Engineer: The target is a DUF6593 domain-containing protein from Tulasnellaceae: MSGFDPNTDLVLRWEFDPDEMRKLNIYMTHPGSQEPLKLYYFSTFERQSTYYRWNLITGRYENAGNIEWNTLRNIRLNMGLRSLSIDSMAWKNKNNSRSRRFKALNNVEYKWRPVDADPTNLECVTVSGKKFVALYTSADQTLRVNPRGHPILDDIVVLCLVHLWRRANNFDFQLPEGAEGSSAA

The starting binder is an antibody Fv: VH: EVQLVESGGGVVQPGRSLRLSCAASGFTFSDHGMHWVRQAPGKGLEWVAVIWIGSDNKYYADSVKGRFTISRDNSKSTLYLQMNNLRAEDTAVYYCARNARYTRRGGIRRTYAPDYWGQGTLVTVSS VL: QSVLTQPPSVSAAPGQKVTISCSGSSSDFEYEQVSWYQQLPGTAPKLLIYDNNKRPSGIPDRFSGSKSGTSATLGITGLQTGDEADYYCGTGDYFSRREVFGGGTKLTVL

Here is the predicted structure of the unmutated complex.
Amino acid sequence: MSGFDPNTDLVLRWEFDPDEMRKLNIYMTHPGSQEPLKLYYFSTFERQSTYYRWNLITGRYENAGNIEWNTLRNIRLNMGLRSLSIDSMAWKNKNNSRSRRFKALNNVEYKWRPVDADPTNLECVTVSGKKFVALYTSADQTLRVNPRGHPILDDIVVLCLVHLWRRANNFDFQLPEGAEGSSAA
Amino acid sequence: EVQLVESGGGVVQPGRSLRLSCAASGFTFSDHGMHWVRQAPGKGLEWVAVIWIGSDNKYYADSVKGRFTISRDNSKSTLYLQMNNLRAEDTAVYYCARNARYTRRGGIRRTYAPDYWGQGTLVTVSS
Amino acid sequence: QSVLTQPPSVSAAPGQKVTISCSGSSSDFEYEQVSWYQQLPGTAPKLLIYDNNKRPSGIPDRFSGSKSGTSATLGITGLQTGDEADYYCGTGDYFSRREVFGGGTKLTVL
Repeated sequence: MSGFDPNTDLVLRWEFDPDEMRKLNIYMTHPGSQEPLKLYYFSTFERQSTYYRWNLITGRYENAGNIEWNTLRNIRLNMGLRSLSIDSMAWKNKNNSRSRRFKALNNVEYKWRPVDADPTNLECVTVSGKKFVALYTSADQTLRVNPRGHPILDDIVVLCLVHLWRRANNFDFQLPEGAEGSSAA
Repeated sequence: EVQLVESGGGVVQPGRSLRLSCAASGFTFSDHGMHWVRQAPGKGLEWVAVIWIGSDNKYYADSVKGRFTISRDNSKSTLYLQMNNLRAEDTAVYYCARNARYTRRGGIRRTYAPDYWGQGTLVTVSS
Repeated sequence: QSVLTQPPSVSAAPGQKVTISCSGSSSDFEYEQVSWYQQLPGTAPKLLIYDNNKRPSGIPDRFSGSKSGTSATLGITGLQTGDEADYYCGTGDYFSRREVFGGGTKLTVL
């Protein structure tokens, strides 16, 4: 996306549907603007999501890709011209691993992991050198993306959603019982 | 205390319509998804429909899709089921059930379980 | 959509223990949360177990739930004549946002 400041982090506020977290709007904030830009939105019905991205040049939303939620472990991502199947069971076969790797558009490997100090938060880092790429902060539902992550923004956004959704379904990155949850009476 | 009271059941002919109501009290109705579940005489439980917190979030069993409409009025704490083109196989006791409250904080897990049930209302579809 | 299979009936004597199984046909069942419901004769169903193994307030601890692989199990110890009922398992489908019930198991206390 042309138009991002190459020297500052991108700050994205996530707004989930109250019933379906795979139905959401993602707003970009600009300095000095009172009207945040809806950079992404996701439409979801059952096992299919389509995500749309604002094109800053044309001033229109584009169908940027889709997500096929085949099973909790098998999720297919179609981002632009790329297809990627997520098989989290293969990623979980390593005992004690709290990291989930992916190869982004640029053929570089990154990984998502819970933040040790607060595992409600997720961070994306490079596999080589563990350089910061993005941080999702659960308390304010904000994704902060370092300029290093700007060229692979779709990968970062879509995979963050997949990991948060799978966490919410007790599949991966599980939080301790009672943390930020509700219970049946 | 949580209470759910169904009404509107009765005897109707095939092809006719019927509207069920469920009056809810003892909890914040707008915070909960609500289900209809039916049980034919001598048979097991069959889930019929759910309406979640957002009024657009309605889901139906295949056996009733296109004929039944679930709705809610949060100002009256009331759940409805509009049943059109009724068939003999729709004969059942219809239960209203509350789903456990969602949490949205941190994206952590949600419980999808009907936790409180009404006593049911009988619908008989007979020629 | 997932099909939940339960034995049609089980029986045991007072004071014994009994288990009731529930197996799911979908590959997602292994990761779904299972609930259990008790329906005493002539009454509405009552939630007995949620989230595989948790009891709502007021449910005695002789009722227990577990889940392993493609199977969920309701356990009842110290069986009483008042436990004679139909028992249903259920799951919510996170993708389709629907609920499904097993066919039910009739427990007879002899």

Where do they meet?

Analyst: All structures and binding effects here are predicted, not measured. Numbering runs sequentially along each chain, with H: and L: marking the binder's heavy and light chains and no prefix for the target.

CDR-H2 gathers around D19, while CDR-H3 reaches R167, A168 and the loop around E180. The acidic L:D28 and L:E30 pair with R47 and R73, and L:F95 lies against a patch that includes E46, R47 and W69. Each mutant is compared with the template, meaning the best design so far.

Engineer: What does L:D93G/L:R98K do?

Analyst: It is predicted to be deleterious, so the template stays. L:R98 forms a salt bridge with E46 that lysine fails to keep despite its similar charge, perhaps because it lacks arginine's reach. Glycine also gives up the faint contact of L:D93 with R47, and L:D28 and L:F95 lose hold of L72.

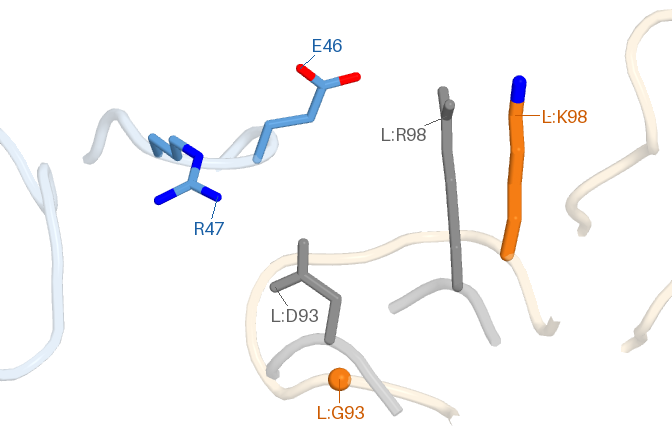
L:D93G/L:R98K near E46 and R47, with old side chains gray, new ones orange and target residues blue. Only one of the repeated predictions is pictured each time, with dashes for its possible hydrogen bonds; a bond that most other predictions lack is treated as absent in the text.

Engineer: How about L:Q33L/L:S96T?

Analyst: This mutant is predicted to be beneficial and becomes the template. Threonine rests against E46 as serine does, and leucine makes no lasting contact where glutamine grazes N170. The binder shifts, and H:N57 gains a hydrogen bond to K23. The contacts at the mutated positions do not explain the gain.

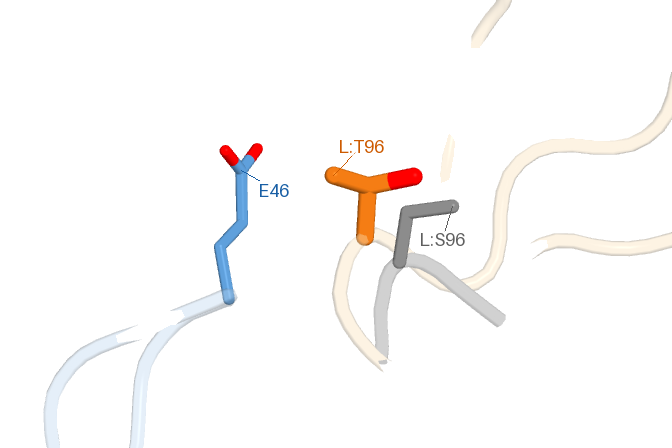
L:S96T beside E46.

Engineer: And L:Y31D/L:L33H?

Analyst: The pair is predicted to be deleterious and is dropped. Aspartate keeps tyrosine's packing with L72, R73 and F171 and turns its hydrogen bond to R73 into a salt bridge. Histidine only brushes N169 and N170. As the binder moves, L:E30 gains a salt bridge to R73 and L:D28 leaves T71. These mixed changes single out neither mutation.

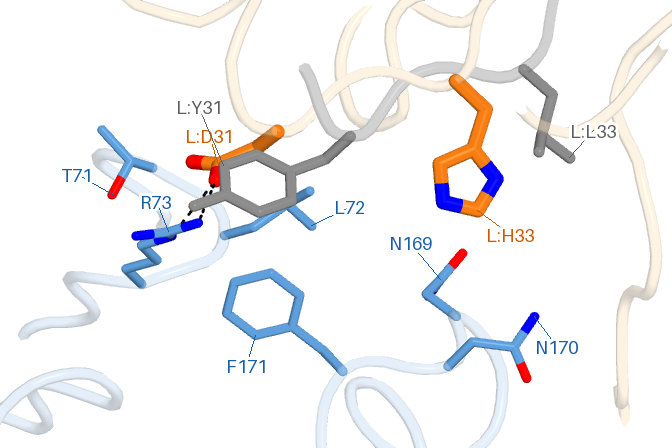
L:Y31D/L:L33H with L72, R73, N169, N170 and F171.

Engineer: What happens with H:R104T/H:G107V?

Analyst: It is predicted to be beneficial, and both mutations carry forward. Glycine hardly reaches M21, whereas valine settles against T120, R167 and L175. Threonine retains only a trace of arginine's contact with E180. In the altered pose, H:I108 meets F16 and M21, and the backbones of H:R105 and A139 form a hydrogen bond.

The added nonpolar packing plausibly outweighs the lost links from H:N57 to D17 and K23 and from L:D93 to R47, though neither mutation is tested alone.

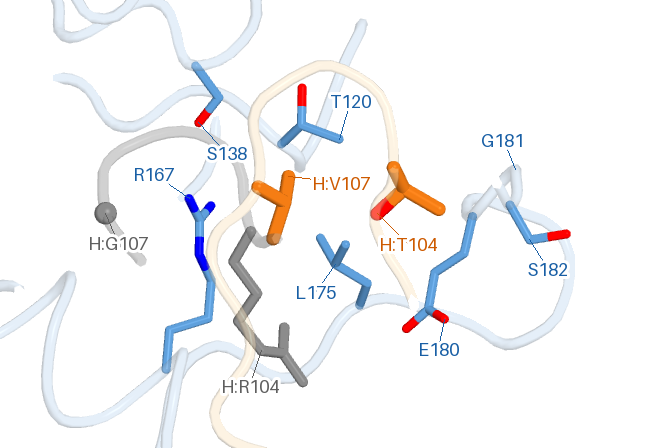
H:R104T/H:G107V near T120, R167, L175 and E180, with the old binder laid onto the new pose.

Engineer: What about H:R109K/L:L33F?

Analyst: That is predicted to be strongly deleterious, and the template stands. Lysine still touches E180 but loses arginine's salt bridge. Phenylalanine adds N169 to leucine's contact with N170, and H:R110 gains a salt bridge to E20, yet the H:R105 backbone bond to A139 disappears. Lost charge pairing, extra bulk or both may unsettle CDR-H3.

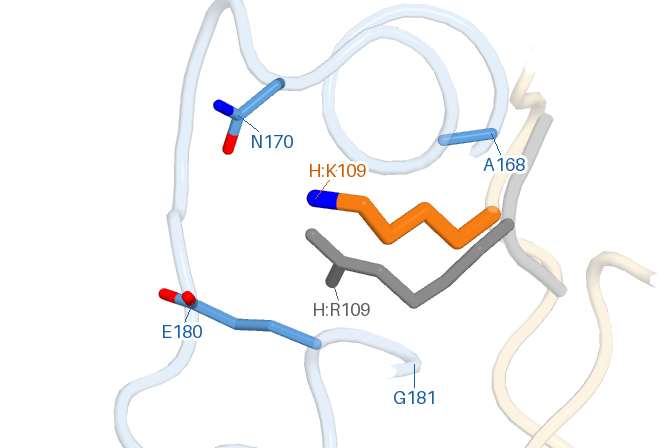
H:R109K among A168, N170, E180 and G181.

Engineer: How does H:R110P/L:L33V fare?

Analyst: The predicted effect is strongly deleterious, so neither is kept. H:R110 hydrogen-bonds to the backbone of D19 and, through its own backbone, to that of A168. Proline merely skims A168. It has no amide hydrogen to donate and restricts the loop's shape, which may explain why the H:R105 bond to A139 and the H:R109 bridge to E180 also go. Valine, meanwhile, loses leucine's contact with N170.

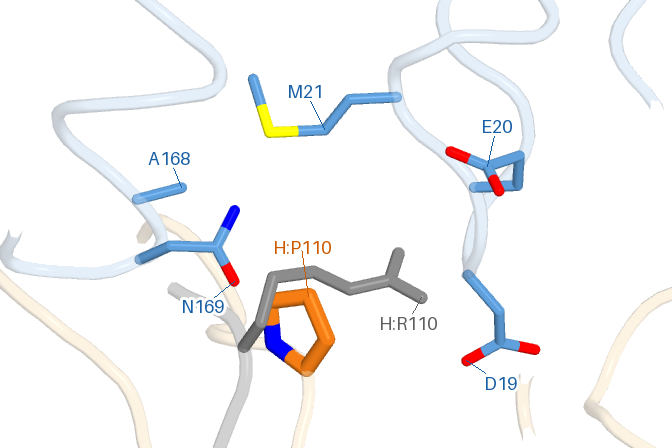
H:R110P near D19, E20, A168 and N169.

Engineer: What comes of L:Y94K/L:R97L?

Analyst: It is predicted to be deleterious and is set aside. Lysine preserves tyrosine's packing with L72 and N169. Leucine, however, cannot reproduce the salt bridge from L:R97 to E20 or its hydrogen bond to the D19 backbone. Removing a positive charge beside this acidic loop is a likely cost, though the lysine may contribute.

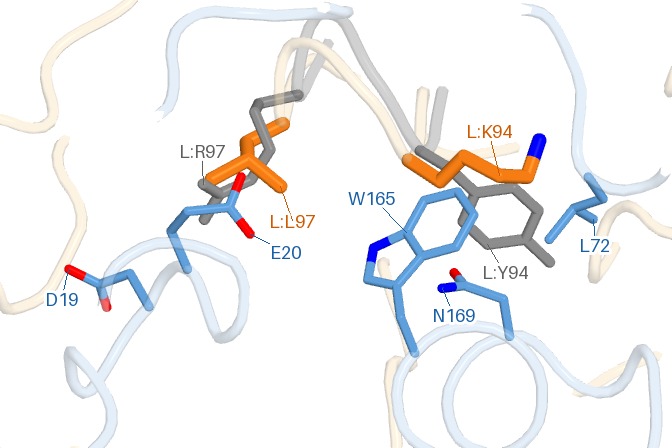
L:Y94K/L:R97L with D19, E20, L72, W165 and N169.

Engineer: And H:R98N/L:F95Y?

Analyst: This one is predicted to be strongly deleterious and is discarded. In the template, H:R98 only grazes A185, while L:F95 nestles against R47, W69, T71 and W165. The mutant cannot be placed reliably, so its contacts are unknown. An added hydroxyl might fit that patch poorly, or losing the arginine at the base of CDR-H3 might reshape the loop.

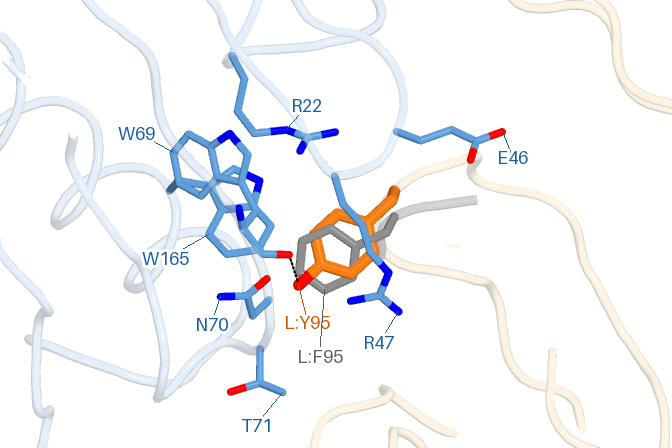
L:F95Y with R22, E46, R47, W69, T71 and W165.

Engineer: What does H:R101N/L:Y31D give?

Analyst: It is predicted to be beneficial and takes over as the template. Tyrosine leans on R73 and F171, whereas aspartate sits against T71 and L72, hydrogen-bonds to the L72 backbone and forms a salt bridge with R73. Asparagine, like the arginine it replaces, scarcely meets S183. Elsewhere, H:R110 gains packing with W165 and N169, and H:R105 loses a salt bridge to D118.

An acid suits R73 chemically, but L:Y31D also appears in the deleterious pairing with L:L33H. The partner mutation or the changed template may make the difference.

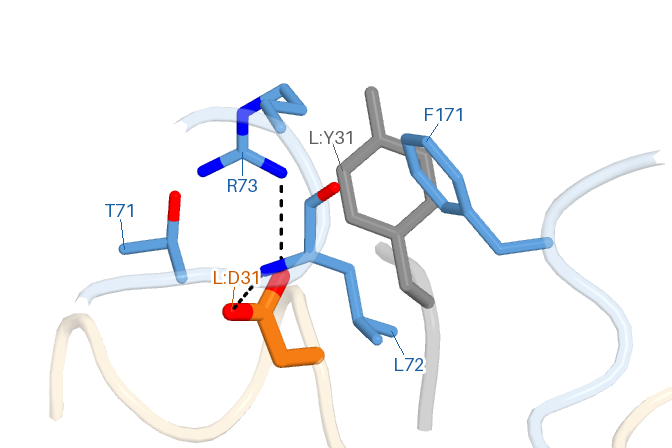
L:Y31D beside T71, L72, R73 and F171.

Engineer: How about H:Y102R/L:F95L?

Analyst: The mutant is predicted to be deleterious, leaving the template unchanged. Leucine holds E46 and R47 but loses phenylalanine's contacts with R22 and W69, suggesting that it covers the patch less fully. Arginine trades tyrosine's packing with S182 and S183 for A184. The L:R97 bridge to E20 is lost too.

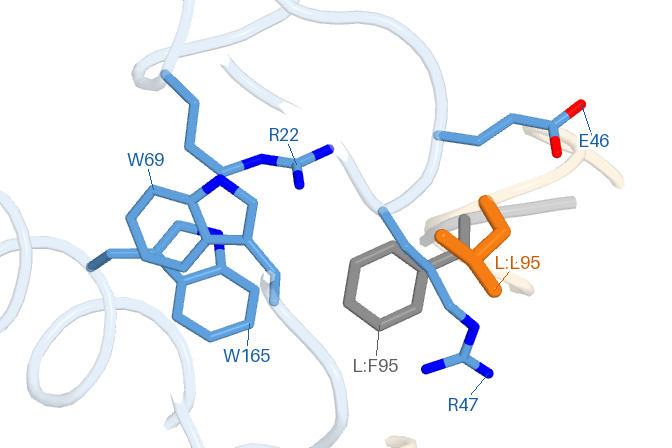
L:F95L among R22, E46, R47, W69 and W165.

Engineer: What is the effect of H:G54N/H:T111S?

Analyst: It is predicted to be deleterious and is not retained. Asparagine keeps glycine's backbone bond to D19 and adds a hydrogen bond to D17, while neither H:T111 nor its replacement engages the target steadily. Losses elsewhere may outweigh that addition: H:R105 parts from A139, H:R110 leaves W165, and L:D31 loses its hydrogen bond to L72.

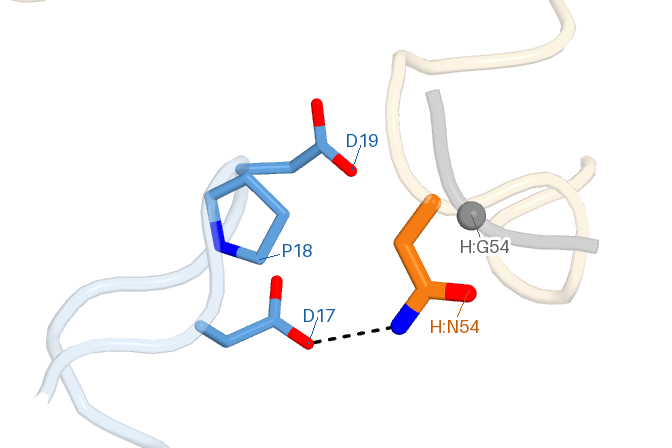
H:G54N next to D17, P18 and D19.

Engineer: And H:A113Y/L:L33H?

Analyst: Together they are predicted to be deleterious, so the template holds. Neither H:A113 nor the tyrosine makes lasting target contact, and histidine lies against N170 where leucine meets N169. The hydrogen bonds from H:R105 to A139, L:D31 to L72 and L:D51 to N170 vanish, possibly because the larger side chains nudge neighboring loops.

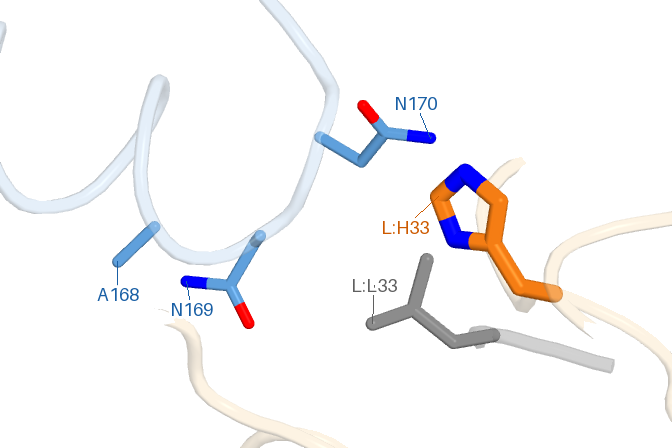
L:L33H beside A168, N169 and N170.

Engineer: What happens with H:I53W/H:R105Y?

Analyst: It is predicted to be strongly deleterious and goes no further. In the template, H:I53 touches P18 and bonds through its backbone to D19, while H:R105 pairs with the A139 backbone. The aromatic replacements might disturb these close approaches, but the mutant has no trustworthy pose to show a cause.

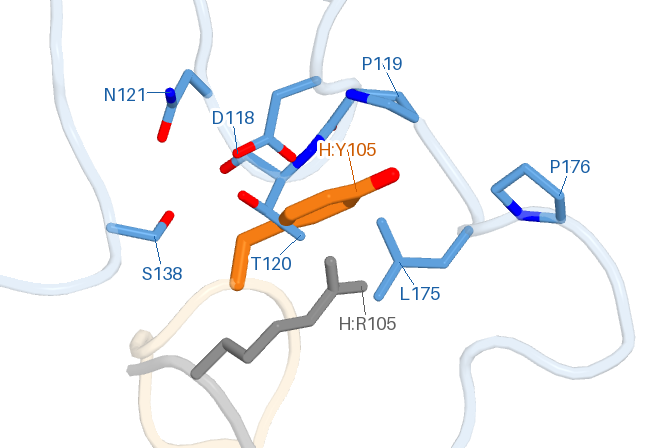
H:R105Y near D118, T120, S138 and L175, with the mutant laid onto the template's pose.

Engineer: What about H:G26V/H:G106S?

Analyst: This pair is predicted to be strongly deleterious and is left out. Neither H:G26 nor the valine holds any steady target contact. H:G106 skims S138, A139 and Q141, whereas serine presses against A139 and hydrogen-bonds to its backbone. However, H:R105 loses its own bond there, H:V107 leaves R167, and H:R110 leaves W165. Either glycine may permit a backbone shape that its replacement disfavors.

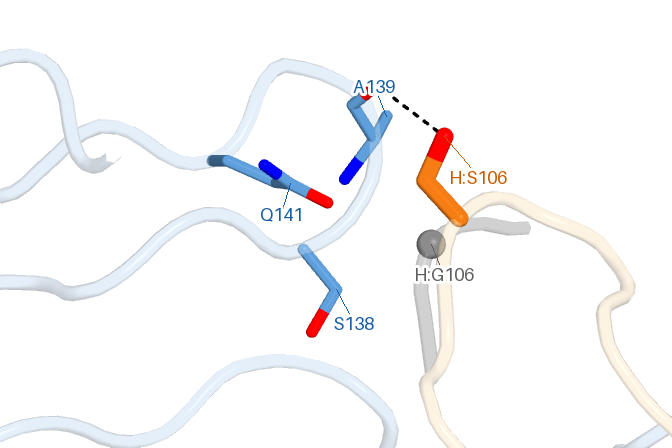
H:G106S with S138, A139 and Q141.

Engineer: Which design is best overall?

Analyst: The one carrying H:R101N/H:R104T/H:G107V and L:Y31D/L:Q33L/L:S96T. Together these are predicted to be strongly beneficial relative to the start, and the interface is modelled with confidence.

Its sequence is: VH: EVQLVESGGGVVQPGRSLRLSCAASGFTFSDHGMHWVRQAPGKGLEWVAVIWIGSDNKYYADSVKGRFTISRDNSKSTLYLQMNNLRAEDTAVYYCARNANYTTRGVIRRTYAPDYWGQGTLVTVSS VL: QSVLTQPPSVSAAPGQKVTISCSGSSSDFEDELVSWYQQLPGTAPKLLIYDNNKRPSGIPDRFSGSKSGTSATLGITGLQTGDEADYYCGTGDYFTRREVFGGGTKLTVL

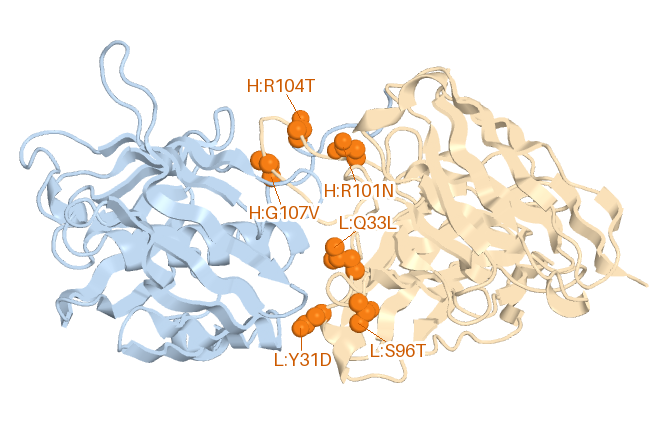
The whole final complex, with the target pale blue, the binder pale orange and side chains that differ from the start as orange spheres.

Engineer: So what does this target want from a binder?

Analyst: The predictions favor nonpolar side chains at the tip of CDR-H3, with H:V107 against T120, R167 and L175, and H:I108 against F16 and M21. They also favor the phenyl ring of L:F95 beside R22 and W69. Around these sit matched charges: acids at L:D28, L:E30 and L:D31 for R47 and R73, and arginines at H:R109 and L:R97 for E180 and E20. Backbone hydrogen bonds complete the interface, from H:I53 and H:G54 to D19, H:R105 to A139, and H:R110 to A168.

Because the mutations come in pairs, warnings about single positions are inferences. The predictions lean against swapping salt-bridging arginines for lysine, putting proline at H:R110, replacing H:G54 or H:G106, and introducing aromatic rings at H:I53, H:R105 or L:L33. They favor keeping the loops seated over adding a local hydrogen bond that costs contacts elsewhere.